Nanobody variants against an anti-sigma factor antagonist

A lone aspartate, the only acidic residue at the site, sits in a loop of the target, an anti-sigma factor antagonist from Actinomycetota. Beside it are serines, then helices bearing leucines, aromatic rings and arginines.

Target: MEVAKYMQGAVTVIALDGELDSSTAPRVHEQLGDLVPPRGLVLIDLGRTSYMSSAGLRVLLLVYRQAQANGARLALACAPPDVREVMAATGFLGFFTVTDTLAEGLAALEP

Starting nanobody (VHH): EVQLVESGGGLVQPGGSLTLSCAASGFTISEYMSAWYRQAPGKKRELVAGILDRNFTLYMDSVKGRFTISRDNAKNSVYLQMNSLRAEDTAVYYCAAENLMFDGLLLYWGQGTLVTVSS

A model of the two together, with the target as the first chain:
């Protein structure tokens, strides 16, 4: 699992490449915790996230909570069908801002 | 044996209140994400409220401000306080627990408790 950060305008884009499961989750959580700017705009790009387990979903929930506590806004983009299905099955999909494309995710974070 | 047992459902008038309880056995509920789901006739089961830890709760938009999820670790139980009930809240309510350390998707489910909101 690789975690990459870049800026797209005012939005911090964080790309997750690989599998997000119990073996990768602790490192990914630590890296994401360091990358979420206070009061910022964060877009997590799931386009290259090949697998996500319940342990991975926990990481996303913890990062979401950190973003809320820090006044940051968070969106998820490009979730593959299997990852999106996991989120939908738990009802979690309805609690995040989730978009099909990166462009839509950037637009959803605009004021 | 892993079990979740819901109780507290019943018939209530609009504007009324109910408290649902969910007792867990065979595992420690505080190590899991706990949630309440509901399923109305002819509809898909939907997540109503979730609790990850004492400081992180989630609610569907239509119940925010009316429902409160809580957990009592000493009693190994999770609760849903439902206030200002409406006819659209009529459903079978299910308690669920998700193992957040599992490398798949695993939800333990209760058998459900019926809530009917009717005049």
């Amino acid at each position: 699992m690789e975690v990459a950060k870049y800026m797209q305008g005012a939005v911090t884009v964080i790309a997750l490449d690989g599998e997000l499961d119990s073996s990768t989750a602790p490192r990914v959580h630590e890296q994401l915790g360091d990358l979420v700017p206070p009061r910022g705009l964060v877009l997590i790009d799931l386009g290259r996230t090949s697998y996500m387990s319940s342990a991975g979903l926990r990481v996303l929930l913890l990062v979401y909570r950190q973003a809320q506590a820090n006044g940051a806004r968070l969106a998820l983009a490009c979730a593959p069908p299997d990852v999106r299905e996991v989120m939908a099955a738990t009802g979690f999909l309805g609690f995040f801002t989730v978009t099909d494309t990166l462009a839509e995710g950037l637009a959803a974070l605009e004021p | 044996e892993v079990q979740l047992v819901e109780s507290g459902g019943g018939l209530v008038q609009p504007g009324g209140s109910l408290t649902l309880s969910c007792a867990a056995s065979g595992f420690t509920i505080s190590e899991y994400m706990s949630a309440w789901y509901r399923q109305a006739p002819g509809k898909k089961r939907e997540l109503v409220a979730g609790i990850l830890d004492r400081n992180f709760t989630l609610y569907m938009d239509s119940v925010k401000g009316r429902f409160t999820i809580s957990r009592d670790n000493a009693k190994n139980s999770v609760y849903l306080q439902m206030n200002s009930l409406r006819a659209e809240d009529t459903a079978v309510y299910y308690c669920a627990a998700e193992n957040l350390m599992f490398d798949g998707l695993l939800l333990y489910w209760g058998q459900g408790t019926l809530v009917t909101v009717s005049s």

All structures and outcomes here are computed, with binding predicted from a model's score for the interface and never measured. Numbering is sequential along each chain. Every edit is made in the binder, on the best design so far, called the template.

1. Y59N/E98Q changes a CDR2 tyrosine that grazes target F95 and a CDR3 glutamate hydrogen-bonded to target S54. Predicted binding is about level, and the template stays. N59 has no steady contact, while Q98 keeps the bond and meets target T90, suggesting that the bond needs no charge.

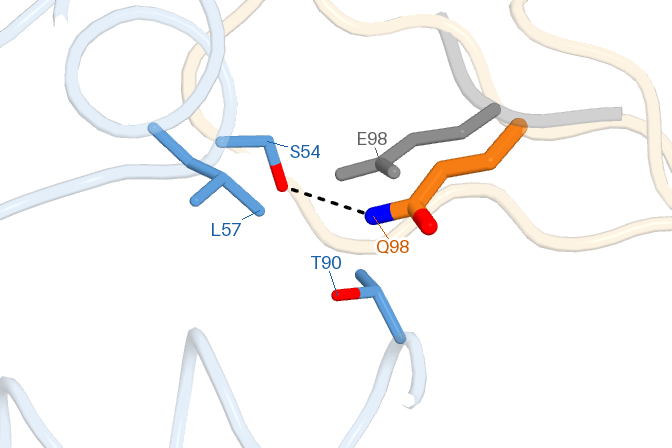
E98Q near target S54, L57 and T90, with the old side chain gray, the new one orange and target residues blue. Dashes in these pictures mark polar contacts in a single prediction; the description keeps to bonds found in a majority of the models.

2. L58F/Y59L alters the CDR2 leucine resting on target Y64 and F95, along with its tyrosine neighbor. The score hardly separates variant from template, so neither edit is kept. F58 lies against target F92 and F95, and binder M60 takes over from L47 on F95, apparently an even trade.

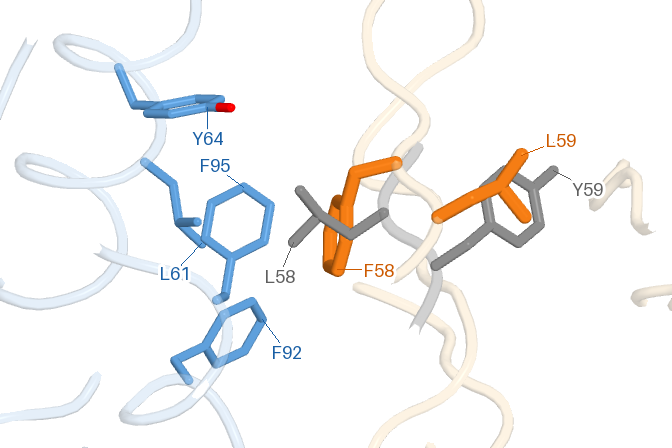
L58F/Y59L with target L61, Y64, F92 and F95.

3. F56N/G104P replaces a CDR2 ring lying on target L61 and R65 and a CDR3 glycine whose backbone bonds to target S54. The variant is inferior by the score and is dropped. It has no reliable pose. Proline lacks a backbone NH and may distort the loop, but neither edit is isolated.

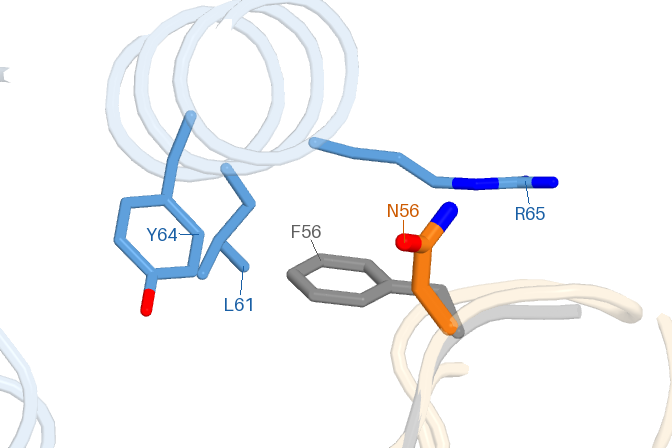
F56N laid onto the template's pose, with target L61, Y64 and R65.

4. N55D/D103S changes a CDR2 asparagine that brushes target R65 and a CDR3 aspartate that hydrogen-bonds to target S22 and S53, close to the target's lone aspartate, D21. Predicted binding is weaker, and the template stands. The model cannot place this variant with confidence. Serine may be too short to bridge both target serines, though N55D could contribute.

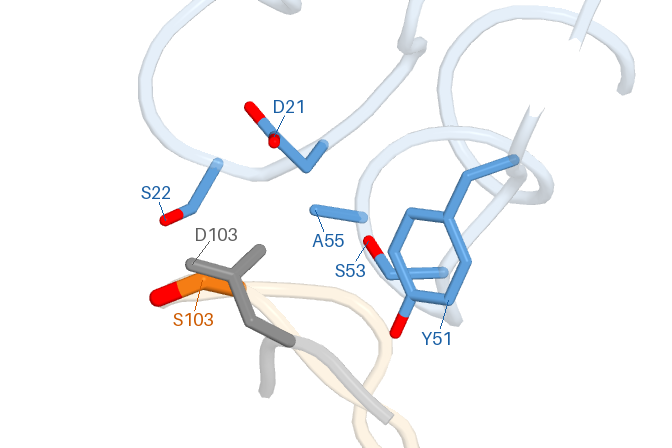
D103S laid onto the template's pose, with target D21, S22, Y51, S53 and A55.

5. L58W enlarges the leucine on target Y64 and F95. By the score it is inferior, so leucine stays. No dependable pose emerges, but since phenylalanine is tolerated here, tryptophan's double ring plausibly exceeds the available room.

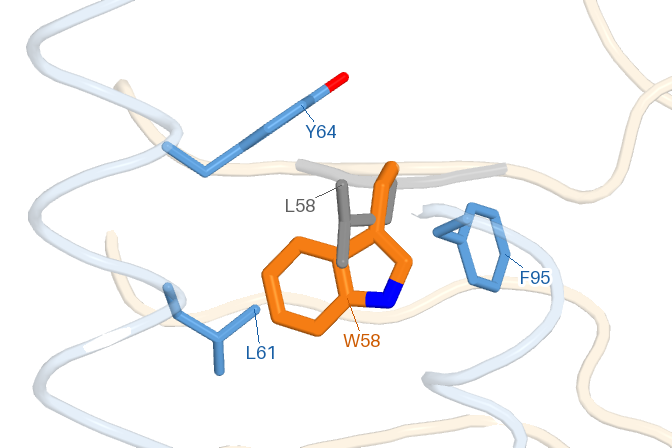
L58W laid onto the template's pose, with target L61, Y64 and F95.

6. F56L/L105F swaps the ring on target L61 and R65 and a CDR3 leucine that skims target S54, A89 and T90. Predicted binding is essentially unchanged, as is the template. L56 retains only R65, while F105 reaches target S53, S54 and V86. A loss in one loop may offset a gain in the other.

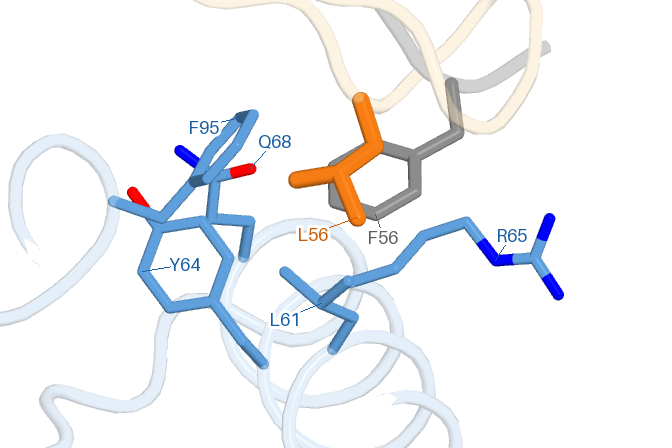
F56L with target L61, Y64, R65, Q68 and F95.

7. F102V/G104S edits two CDR3 residues that hydrogen-bond through their backbones, F102 to target S54 and A55, and G104 to S54. The pair is superior by the score and enters the template. V102 keeps the A55 bond, S104 keeps one to S54, and binder D103 gains a backbone bond to S54, while binder E98 and L100 each lose a hydrogen bond. The loop may sit more comfortably, but the contacts do not clearly explain the gain or assign it to either edit.

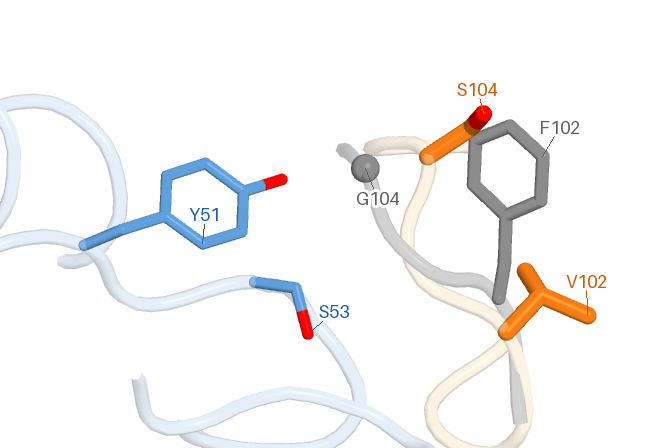
F102V/G104S with target Y51 and S53.

8. N55E/F56Y changes the asparagine at the edge of target R65 and the ring on target L61 and R65. The result is a near tie and is not carried forward. Y56 still leans on R65, but E55 finds no steady partner, so an acid near an arginine does not guarantee a salt bridge.

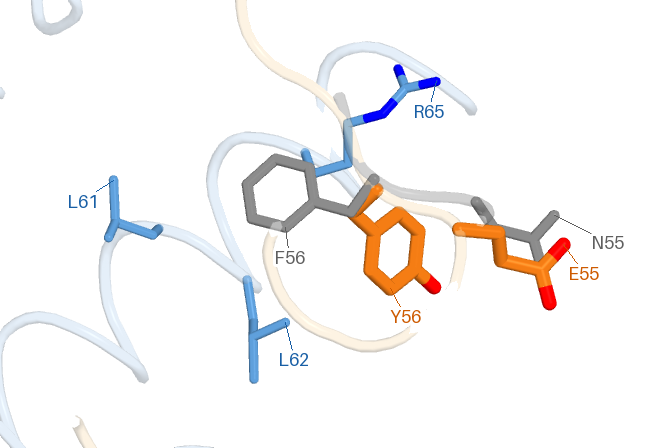
N55E/F56Y with target L61, L62 and R65.

9. D103E/L105I lengthens the aspartate bonded to target S22, S53 and S54 and reshapes the leucine lightly touching target S54, A89 and T90. Predicted binding is far weaker, and both edits are discarded. The pose is uncertain. An extra methylene could push the carboxylate past its serine partners, though the isoleucine may share the blame.

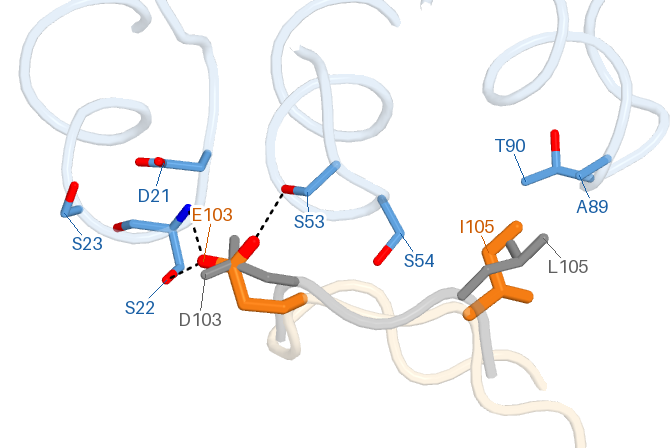
D103E/L105I with target D21, S22, S23, S53, S54, A89 and T90.

10. L52I/S104P alters a CDR2 leucine against target L62 and the serine whose backbone bonds to target S54. Far inferior by the score, the variant is set aside. It yields no trustworthy pose. Both variants with P104 fare poorly, which points to a backbone intolerant of proline, although each carries a second edit.

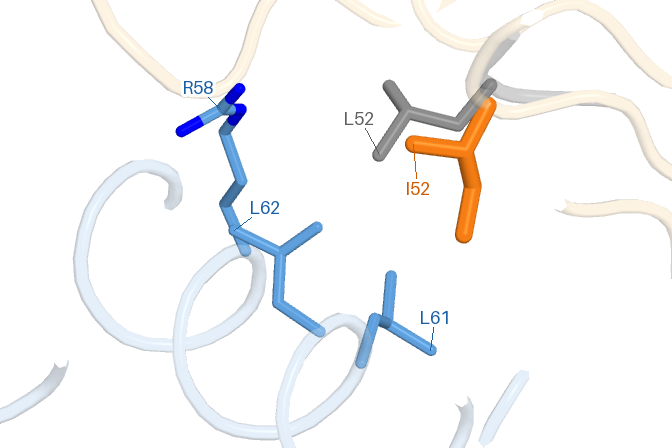
L52I laid onto the template's pose, with target R58, L61 and L62.

11. L107I moves the branch point of a CDR3 leucine that just reaches target A89. Predicted binding is stronger, and I107 joins the template. It rests on target T90 while binder L105 settles on A89, though binder D103 loses its backbone bond to target S54. Closer nonpolar packing on this helix is the likely benefit.

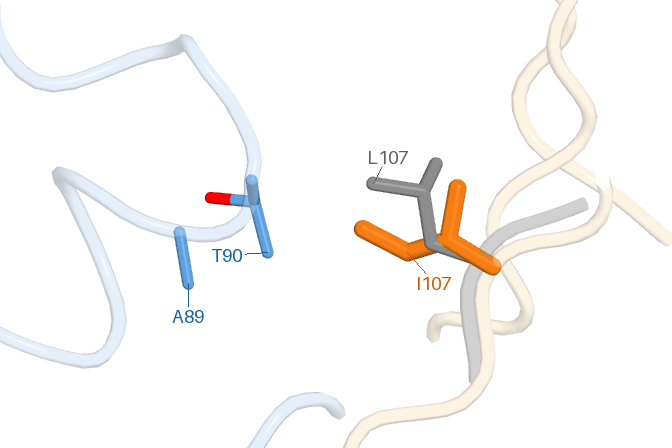
L107I with target A89 and T90.

12. D103N neutralizes the aspartate that bonds to target S22 and S53 near D21. The score ranks it inferior, so aspartate remains. N103 keeps the hydrogen bonds but no longer packs against S22, and binder L105 leaves target A89. A carboxylate probably accepts these bonds well enough to outweigh repulsion from D21.

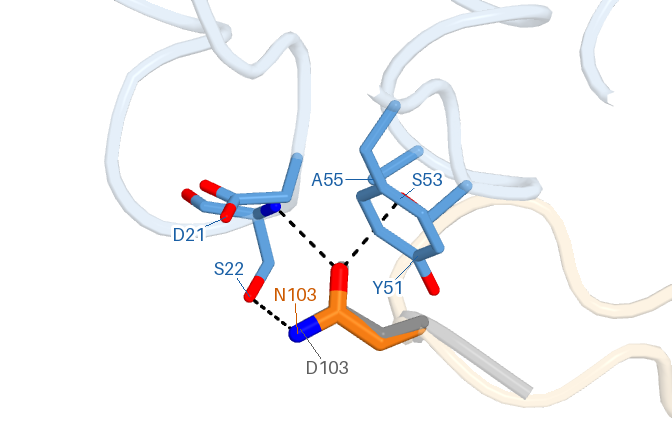
D103N with target D21, S22, Y51, S53 and A55.

13. F56N/E98I replaces the ring on target L61 and R65 and the glutamate now resting on target T90. Predicted binding is far stronger, making this the template. I98 meets target F92, and N56 lies against target L62 and R65. Binder T57 gains a backbone bond to R65 as binder D53 loses its salt bridge there, and binder Y37 and L52 pick up target T90 and L61, respectively. Exchanging a charge for a hydrocarbon beside F92 plausibly helps, but the credit cannot be divided. The presence of N56 here casts more suspicion on proline in round 3.

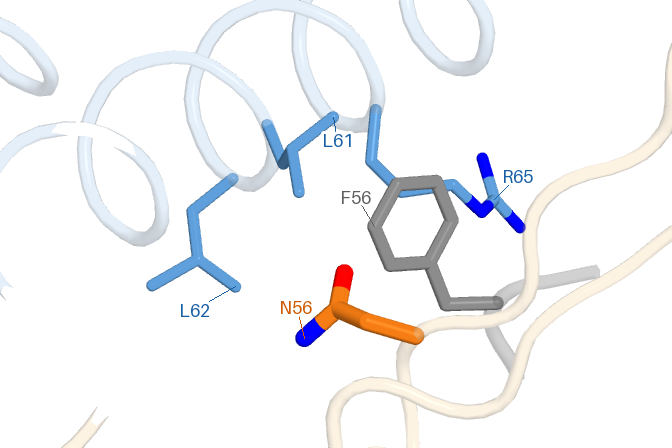
F56N with target L61, L62 and R65.

14. T57I/D103Y changes the CDR2 threonine whose backbone bonds to target R65 and the aspartate held by target S22 and S53. This variant is far inferior by the score and is not kept. I57 preserves its bond, whereas Y103 lies on target D21 and Y51 without the serine bonds, and neighboring CDR3 backbone bonds rearrange. Losing that polar network is the likelier cause.

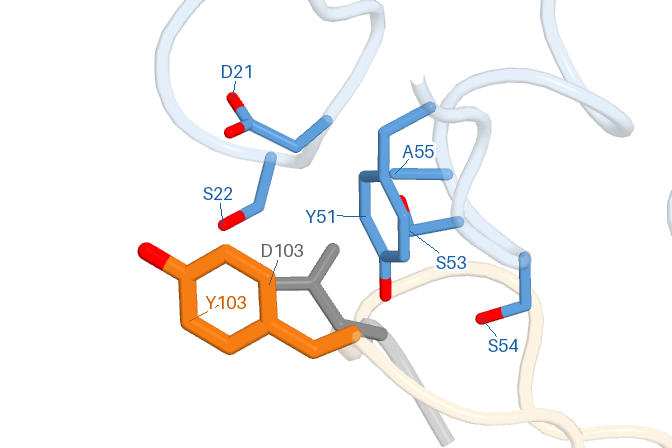
D103Y with target D21, S22, Y51, S53, S54 and A55.

15. M101N shortens a CDR3 methionine lying along target R58. Predicted binding scarcely moves, and methionine stays. N101 only brushes target S22 and R58, so the original contact seems to contribute little.

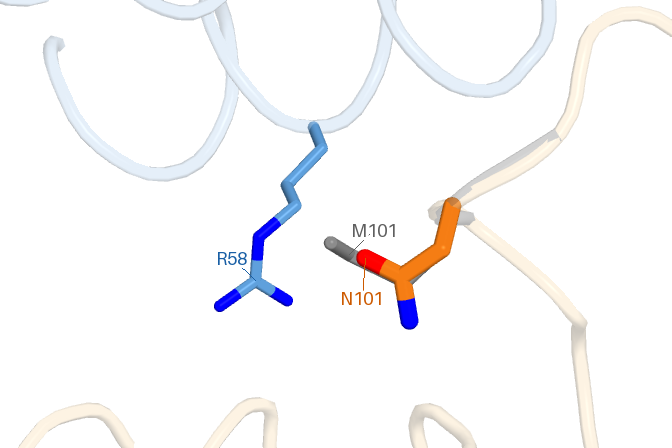
M101N with target R58.

16. L58F puts a ring in place of the leucine that now touches target L61, Y64, R65 and F95. The two are comparable by the score, and the template holds. F58 keeps the same partners, while nearby CDR2 residues lose some packing and gain a backbone bond to R65. Either side chain appears to fill this patch.

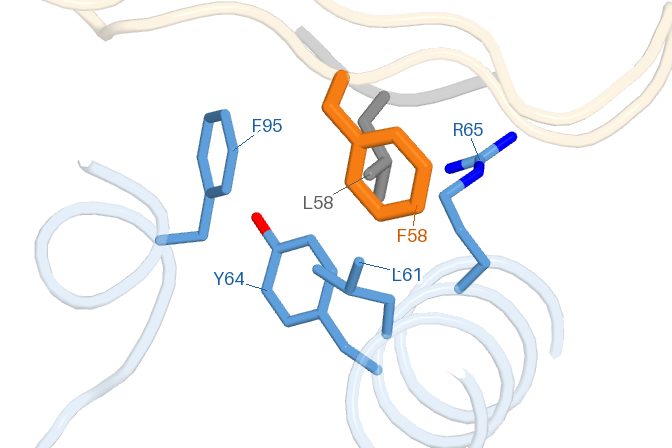
L58F with target L61, Y64, R65 and F95.

17. D103K reverses the charge of the aspartate bonded to target S22 and S53 beside D21. Predicted binding is far weaker, and the edit is rejected. K103 does not pair with D21 but forms a salt bridge with target D82, and binder T57 and I98 lose their contacts with target R65 and F92. The binder seems to shift without its serine anchor.

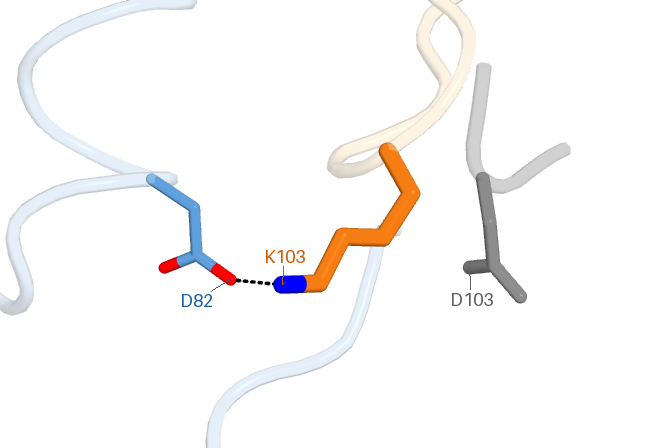
D103K with target D82, the old binder laid onto the new pose.

The best design is the round 13 template, carrying F56N/E98I/F102V/G104S/L107I. It is far superior to the start by the score, and its interface is modelled with confidence.

Final nanobody: EVQLVESGGGLVQPGGSLTLSCAASGFTISEYMSAWYRQAPGKKRELVAGILDRNNTLYMDSVKGRFTISRDNAKNSVYLQMNSLRAEDTAVYYCAAINLMVDSLLIYWGQGTLVTVSS

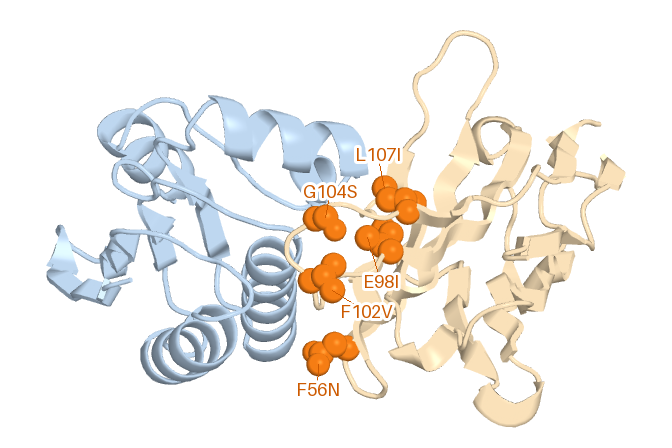
The final complex, target pale blue and binder pale orange, with side chains that differ from the start as orange spheres.

The predictions favor a polar anchor alongside nonpolar packing. The anchor is binder D103, a short carboxylate bonded to target S22 and S53 despite nearby D21. It is flanked by the small residues V102 and S104, whose backbones bond to target A55 and S54.

For packing, the favored design places aliphatic side chains at binder 98 and 107, toward target F92 and T90, supported by framework Y37 and L47. In CDR2, L52 covers target L61 and L62, leucine or phenylalanine at 58 covers target Y64 and F95, and N56 and the T57 backbone engage target R65. Binder positions 59 and 101 appear permissive.

The predictions argue against replacing D103, even to relieve the apparent charge clash, against tryptophan at 58 and, less certainly, against proline at 104.